The starting design is a 94-residue helical minibinder set against a hemerythrin-like domain-containing protein from Zoogloea. All structures and binding outcomes here are computed predictions, and none comes from an assay.

Target sequence: MICSNALSSPNGLLLQATIRRLEDLGLQTLRATSTGDAEAAITLFAQFTDCMYRSFALEERWLNTWFSPDRDAHVREHTHLIELTVEHYMSVMTDDRLTCASIRRALEGAILPHIVTRDRALLQHHHTVAP

Starting binder: MSMKEKLIELVEFMIEKVKEKADVSEEKLEKLREKLYEAAEEFYEEWKKSGNNLSRIEALKKFFKIMKDEIGKKALKKIFNKVGIFDVYEILFD

Predicted complex (target, then binder):
């Protein structure tokens, strides 16, 4: 099960590109919330969330291919973030009085901090000697 | 594909995603399918009444609101833990 090269150069580049795209979509979404463009913010947030689902799935396959004592905790964080994201998106789609504020709170308060710290660490862990 | 055909595809897509969970009985799954088709039919009537004048976001919001009313917020949330929100958009508006 332990395979430190499962995200070799091509797979490591794919994960890096996916995380970078997710960060870029998150920043575009935040910019739309700051200008008050609610339709743009909703559209970008939807694109962001689907990208997030795919990114988390890729990361979780990666975590399954090598031993990590942090694997189960990281997967639980993804599950929590998906649930949080769905809650905010459903609120926006059905009760949209605070659309931009709700989207901004989800991204800034939980989702982007996770991506920037926890998900980026996967790439740095891969570029170092396996534990 | 017509909007009616797209709604059928979407309901079955959502059902398949729920079915991937091991713990859903066939009875509960059929009840859910019935309610999703009722929601799809209600949305289709609203969409026709609009004369295709709804923006894609307005249409999506209407569909989510109708689904929430038919199956409840908790069940809808469980569906969308597995179904991509943009996948719904693509099925309906691609």

The binder presents helices 3, 4 and 5 to a helical face of the target. Its Leu60, Phe64, Leu76 and Ile85 cover a hydrophobic patch formed by target Tyr89, Met90 and Met93. Acidic residues border the patch: target Glu87 pairs with binder Lys73 and Lys77, and target Asp96 with binder Lys61. Binder Glu58 and Asp87 sit near like charges, target Glu39 and Asp50 respectively.

Variant 1 makes the binder swaps Ile57Asn, Ala59Val and Phe86Lys, and predicted binding is improved. In helix 3, Ile57 only leans on target Ile42. Asn57 keeps that contact, and its amide hydrogen-bonds to target Glu39 and Thr43. In helix 5, Phe86 lies over target Ala46, Gln47 and Asp50, while Lys86 keeps only Asp50, a suitable partner for its charge, although target Arg54 is close. Position 59 makes no lasting contact. Better polar matching may explain the gain, and this becomes the current lead.

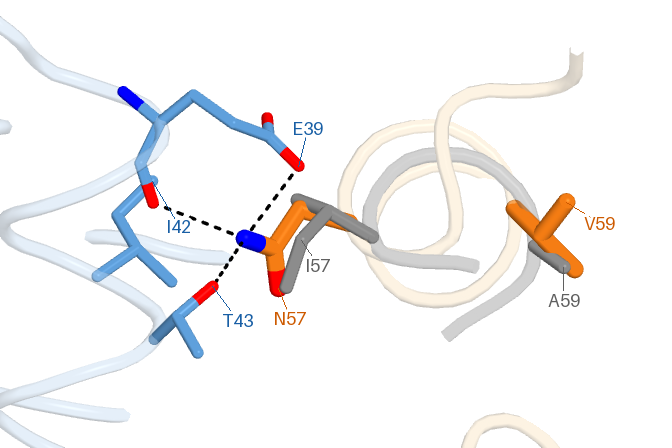
Ile57Asn and Ala59Val with target Glu39, Ile42 and Thr43, showing old side chains in gray, new ones in orange and target residues in blue. Dashes in these pictures mark polar contacts in a single prediction; the discussion ignores those that don't recur across predictions.

Variant 2, with Lys65Asp, Lys73Ile and Ile85His, is strongly disfavored by the calculation. It cannot be placed reliably, so only the old contacts offer clues. Asp65 puts an acid where lysine pairs with target Asp96, Ile73 cannot keep the hydrogen bond to target Ser91, and His85 brings polarity to a contact with target Tyr89.

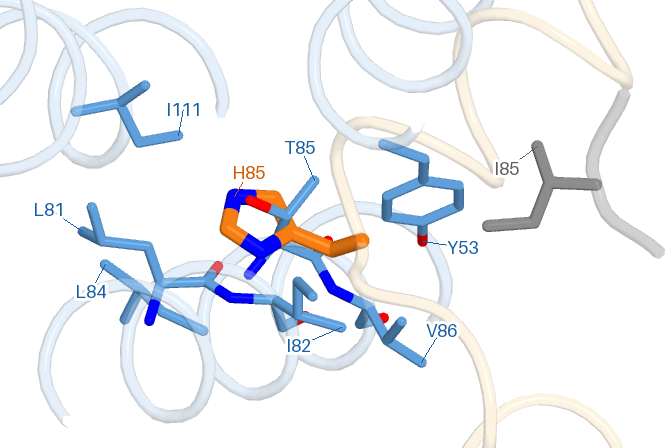
Ile85His overlaid on the earlier pose, with target Tyr53, Ile82 and Val86.

Variant 3 combines Asn57Ile, Lys61Tyr, Lys73Tyr and Ile85Leu and is far less likely to bind, by the model. No dependable complex emerges. Restoring isoleucine removes the hydrogen bonds to target Glu39 and Thr43, and Tyr61 forfeits the salt bridge to target Asp96. Either loss could contribute.

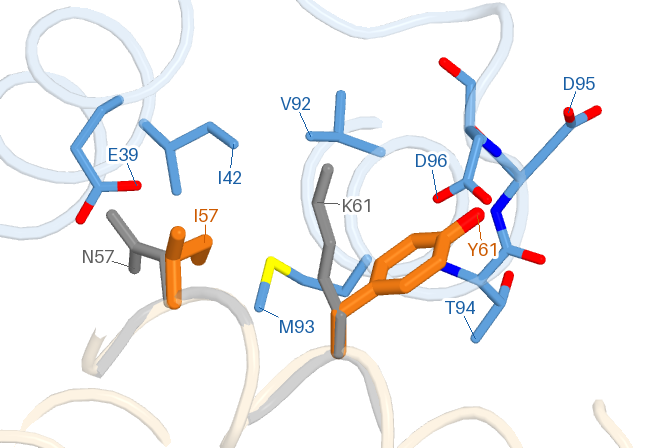
Asn57Ile and Lys61Tyr overlaid on the earlier pose, with target Glu39, Met93 and Asp96.

Variant 4 carries Phe13Tyr and Asn81Leu, which together are predicted to improve binding. Asn81, in the loop after helix 4, only grazes the target, whereas Leu81 settles against target Ile82, Glu83 and Val86. Binder Phe80 also gains contact with target Val86 and Tyr89, while binder Lys73 shifts from target Ser91 to Met90. Position 13 in helix 1 stays off the interface, so added nonpolar contact around the leucine is the likelier cause. This is now the current lead.

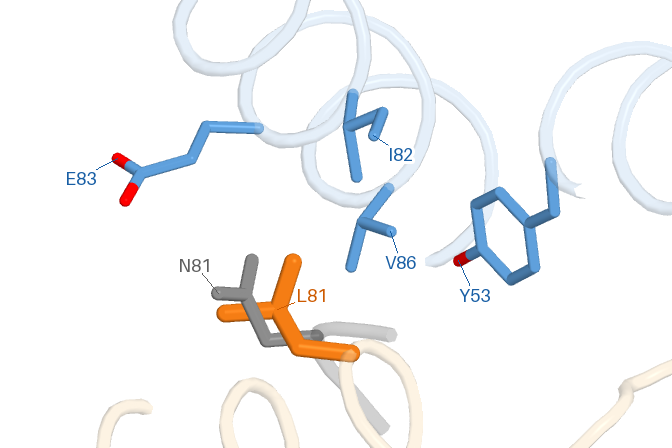
Asn81Leu with target Tyr53, Ile82, Glu83 and Val86.

Variant 5 introduces Ser55Gln, Lys61Met, Lys77Arg and Lys86Arg, and predicted binding is greatly reduced. The binder sits differently. Its residue 55 leaves a hydrogen bond with target Glu39 for contact with Gln47, and residue 61 moves from target Met93 to Tyr89. Arg77 retains the salt bridge to target Glu87 and Arg86 finds one with target Glu60, but these apparently do not compensate for the displacement.

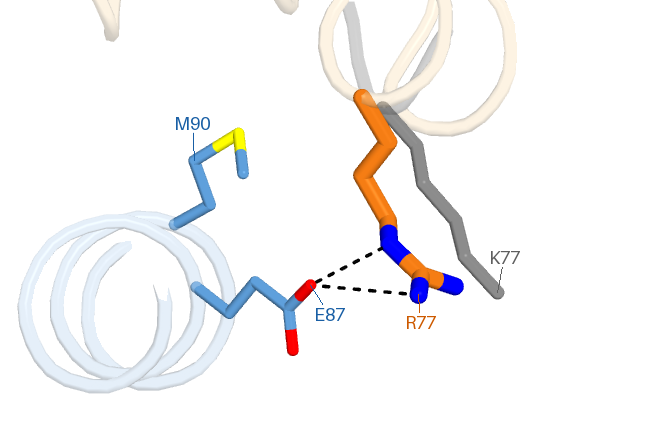
Lys77Arg with target Glu87 and Met90, the old binder overlaid on the new pose.

Variant 6, with Asn57Lys, Lys73Met and Ile85Phe, is far inferior by the score. Its placement is uncertain. Lysine may be too long to reproduce the bonds from Asn57 to target Glu39 and Thr43, despite its attractive charge, and Phe85 may crowd target Thr49 and Tyr89.

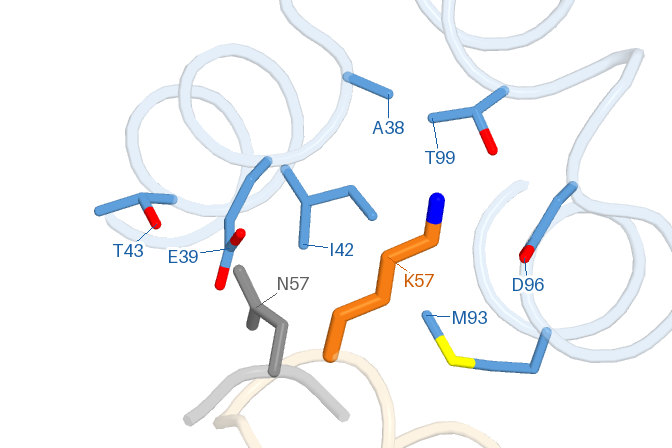
Asn57Lys with target Glu39, Ile42 and Thr43.

Variant 7 brings Lys73Gly, Leu76Phe and Lys86Arg and is predicted to impair binding severely. The model finds no convincing arrangement. In the current lead, Lys73 and Leu76 both touch target Met90, so removing one side chain and enlarging the other could spoil that fit. Glycine may also loosen helix 4.

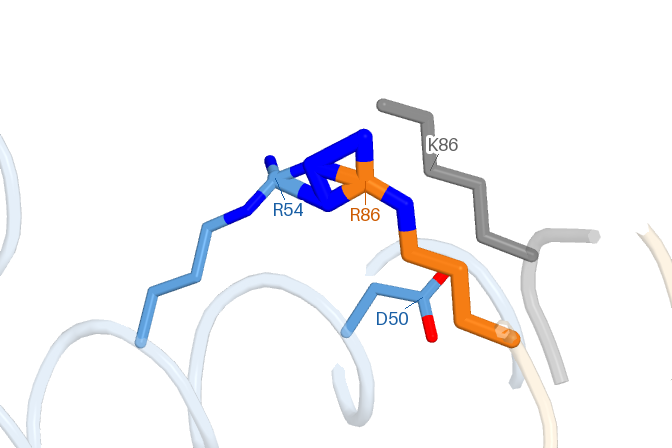
Lys86Arg with target Asp50 and Arg54.

Variant 8 pairs Lys77Leu with Phe80Leu, both in helix 4, and predicted binding is essentially unchanged. Leu77 gives up the salt bridge to target Glu87 but adds contact with target Val86. Leu80 still reaches target Val86 and Met90, but loses target Tyr89 and a backbone hydrogen bond with target Tyr53. Gains and losses may cancel, and the current lead stays.

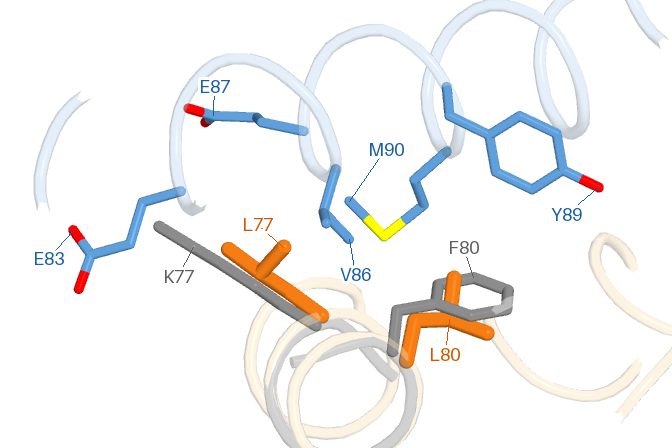
Lys77Leu and Phe80Leu with target Val86, Glu87, Tyr89 and Met90.

Variant 9 repeats Lys77Leu and Phe80Leu alongside Asn57Asp and Lys86Phe, and the calculation heavily disfavors it. No trustworthy structure results. Since the repeated pair is neutral by itself, suspicion falls on the additions. Asp57 would face the like charge of target Glu39, and Phe86 removes a positive charge beside target Asp50.

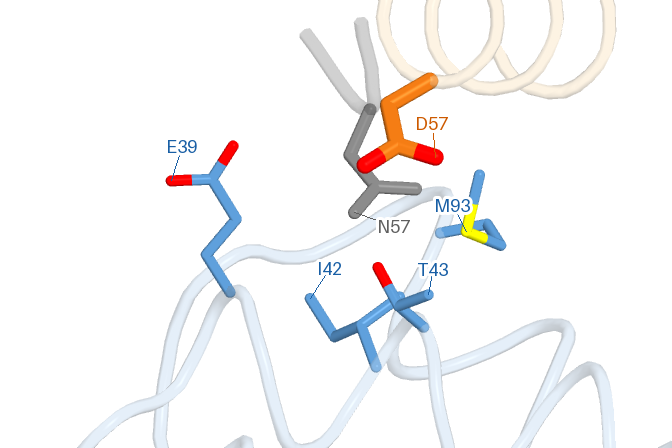
Asn57Asp with target Glu39, Ile42 and Thr43.

Variant 10 contains Met14Ala, Asn57Leu and Phe80Leu, and predicted binding is sharply reduced. Leu57 still rests against target Glu39 and Ile42, but its side chain cannot hydrogen-bond, which suggests that filling this space is insufficient. Leu80 again loses target Tyr53 and Tyr89. Position 14 has no lasting target contact, though shortening it could disturb the binder's fold.

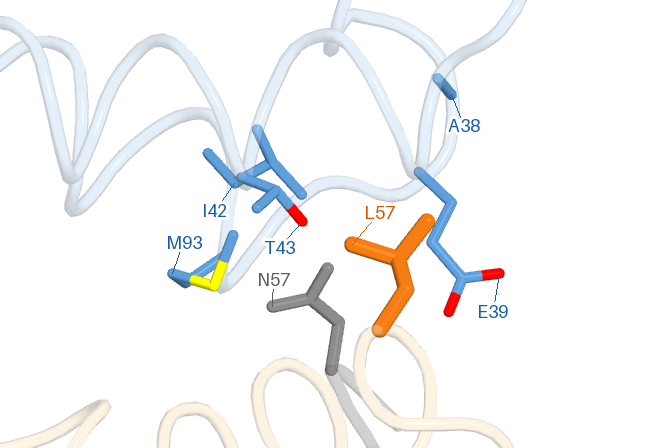
Asn57Leu with target Glu39, Ile42 and Thr43.

Variant 11, with Lys77Leu, Ile79Val, Val83Ala and Glu90Asp, is favored by the calculation. Leu77 again trades its salt bridge for nonpolar contact spanning target Val86, Glu87 and Met90. Ala83 just brushes target Tyr53, and binder positions 79 and 90 remain off the interface. Binder Phe64, Lys82 and Ile85 gain target Met90, Tyr53 and Val86 respectively, while some contacts lapse, including binder Leu60 with target Met93. The smaller side chains may let the helices reseat, but no single swap can be credited. All four enter the current lead.

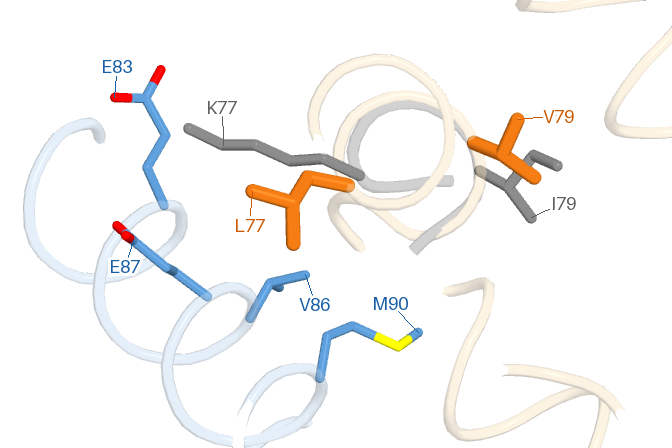
Lys77Leu and Ile79Val with target Val86, Glu87 and Met90.

Variant 13's numbering aside, the twelfth variant makes Asn57Leu, Lys61Asp, Ile85Val and Lys86Arg, and is much less likely to bind, by the model. Its position on the target is unresolved. Plausible costs are the lost Asn57 hydrogen bonds, an acidic Asp61 beside target Met93, and a shorter Val85 reaching toward target Ala46, Val86 and Tyr89.

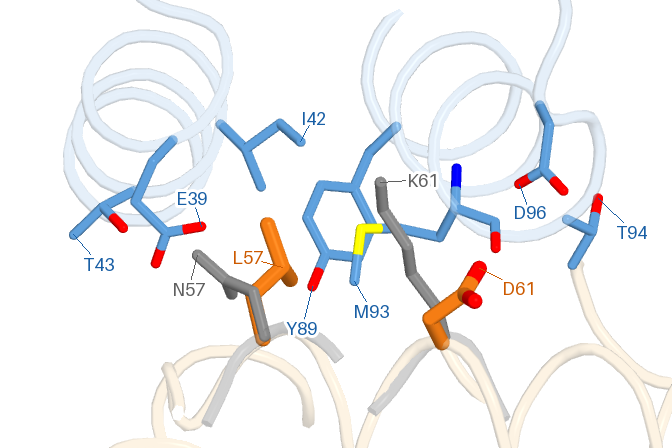
Asn57Leu and Lys61Asp overlaid on the earlier pose, with target Glu39, Thr43, Met93 and Asp96.

Variant 13 uses Leu54Glu, Lys73Arg and Leu77Arg and is inferior by the score. Both arginines form salt bridges with target Glu87, while loop position 54 makes no lasting contact. However, binder residues 77 and 85 lose target Val86, and binder Phe64 and Phe80 lose target Met90. Hydrophobic coverage here seems worth more than extra charge pairs.

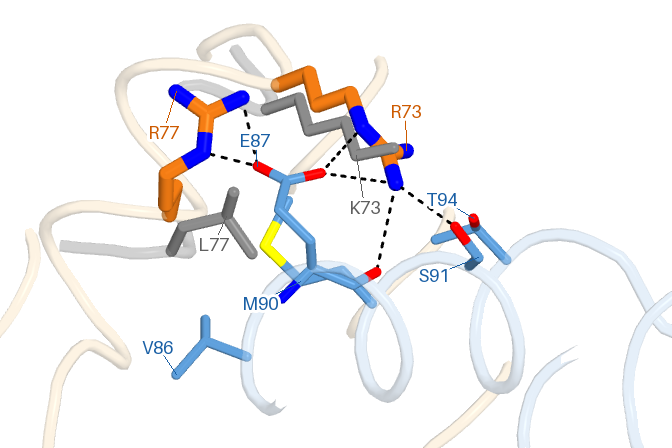
Leu77Arg and Lys73Arg with target Val86, Glu87, Met90 and Ser91.

Variant 14 has Asn57Leu and Lys86Phe, which are predicted to impair binding greatly. The model cannot seat it with confidence. Both swaps put hydrophobic groups where polar ones meet target acids, Glu39 and Asp50, and covering a carboxylate without offering a partner is likely costly.

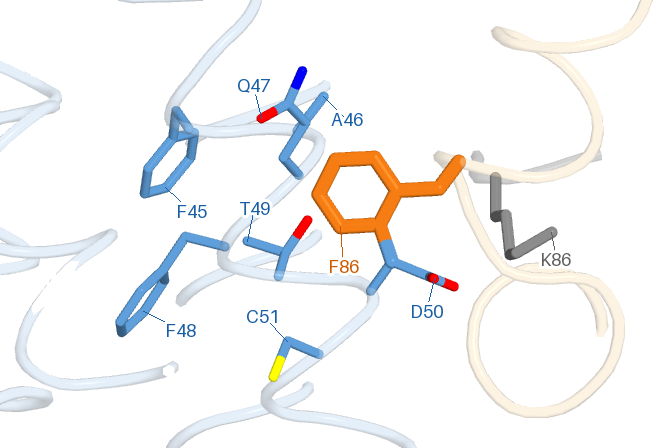
Lys86Phe with target Ala46, Gln47 and Asp50.

Variant 15 combines Ser55Phe, Phe64Val, Leu76Val and Phe80Met, and predicted binding is steeply reduced. There is no reliable complex to inspect. Three swaps alter side chains surrounding target Met90, probably thinning its cover, and Phe55 lacks the hydroxyl that serine offers target Glu39.

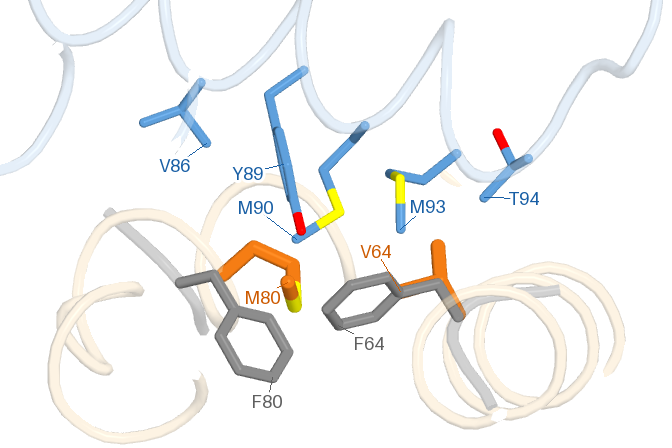
Phe64Val and Phe80Met overlaid on the earlier pose, with target Tyr89, Met90 and Met93.

Variant 16, with Lys65Ser, Lys82Tyr and Ile85Val, is strongly disfavored by the calculation. Its geometry is also uncertain. Ser65 cannot keep the salt bridge to target Asp96, Tyr82 sets a bulky ring beside target Tyr53, and Val85 trims a hydrophobic contact. Their effects cannot be separated.

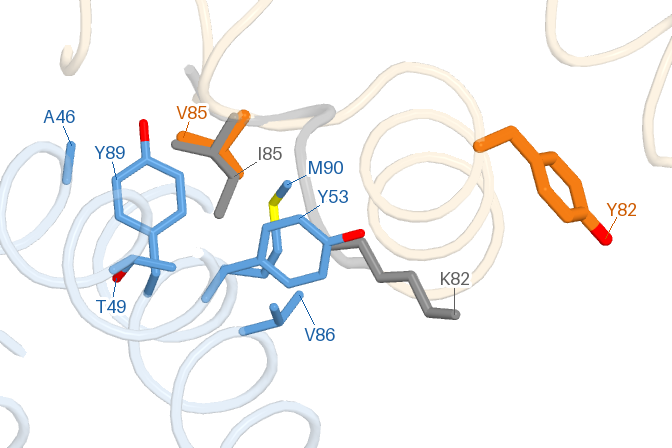
Ile85Val and Lys82Tyr overlaid on the earlier pose, with target Ala46, Tyr53, Val86 and Tyr89.

The best design overall is variant 11, which carries Phe13Tyr, Ile57Asn, Ala59Val, Lys77Leu, Ile79Val, Asn81Leu, Val83Ala, Phe86Lys and Glu90Asp. Its predicted binding is greatly improved over the start, and its interface is modelled with confidence.

Final binder: MSMKEKLIELVEYMIEKVKEKADVSEEKLEKLREKLYEAAEEFYEEWKKSGNNLSRNEVLKKFFKIMKDEIGKKALLKVFLKAGIKDVYDILFD

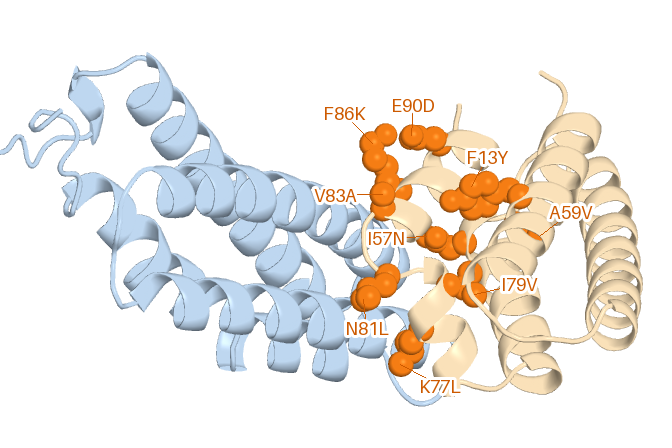
The final complex, with the target in pale blue, the binder in pale orange and side chains that differ from the start as orange spheres.

Against this target, the predictions favor a hydrophobic center with polar edges. Binder Phe64, Leu76, Leu77, Phe80, Leu81 and Ile85 supply aromatic and sizeable aliphatic side chains to cover target Ile82, Val86, Tyr89, Met90 and Met93. At the edges, the favored design offers small, neutral hydrogen-bonding groups, Ser55 and Asn57, to the region of target Glu39 and Thr43. It also places Lys65 by target Asp96 and Lys86 by target Asp50.

The calculations argue against hydrophobic or charged residues at binder position 57, acids facing the target's acids, and salt bridges gained at the expense of covering target Val86 and Met90. Every variant replacing binder Asn57, Ile85 or Lys86 fares much worse in the model, though each includes other swaps, so these individual preferences remain inferences.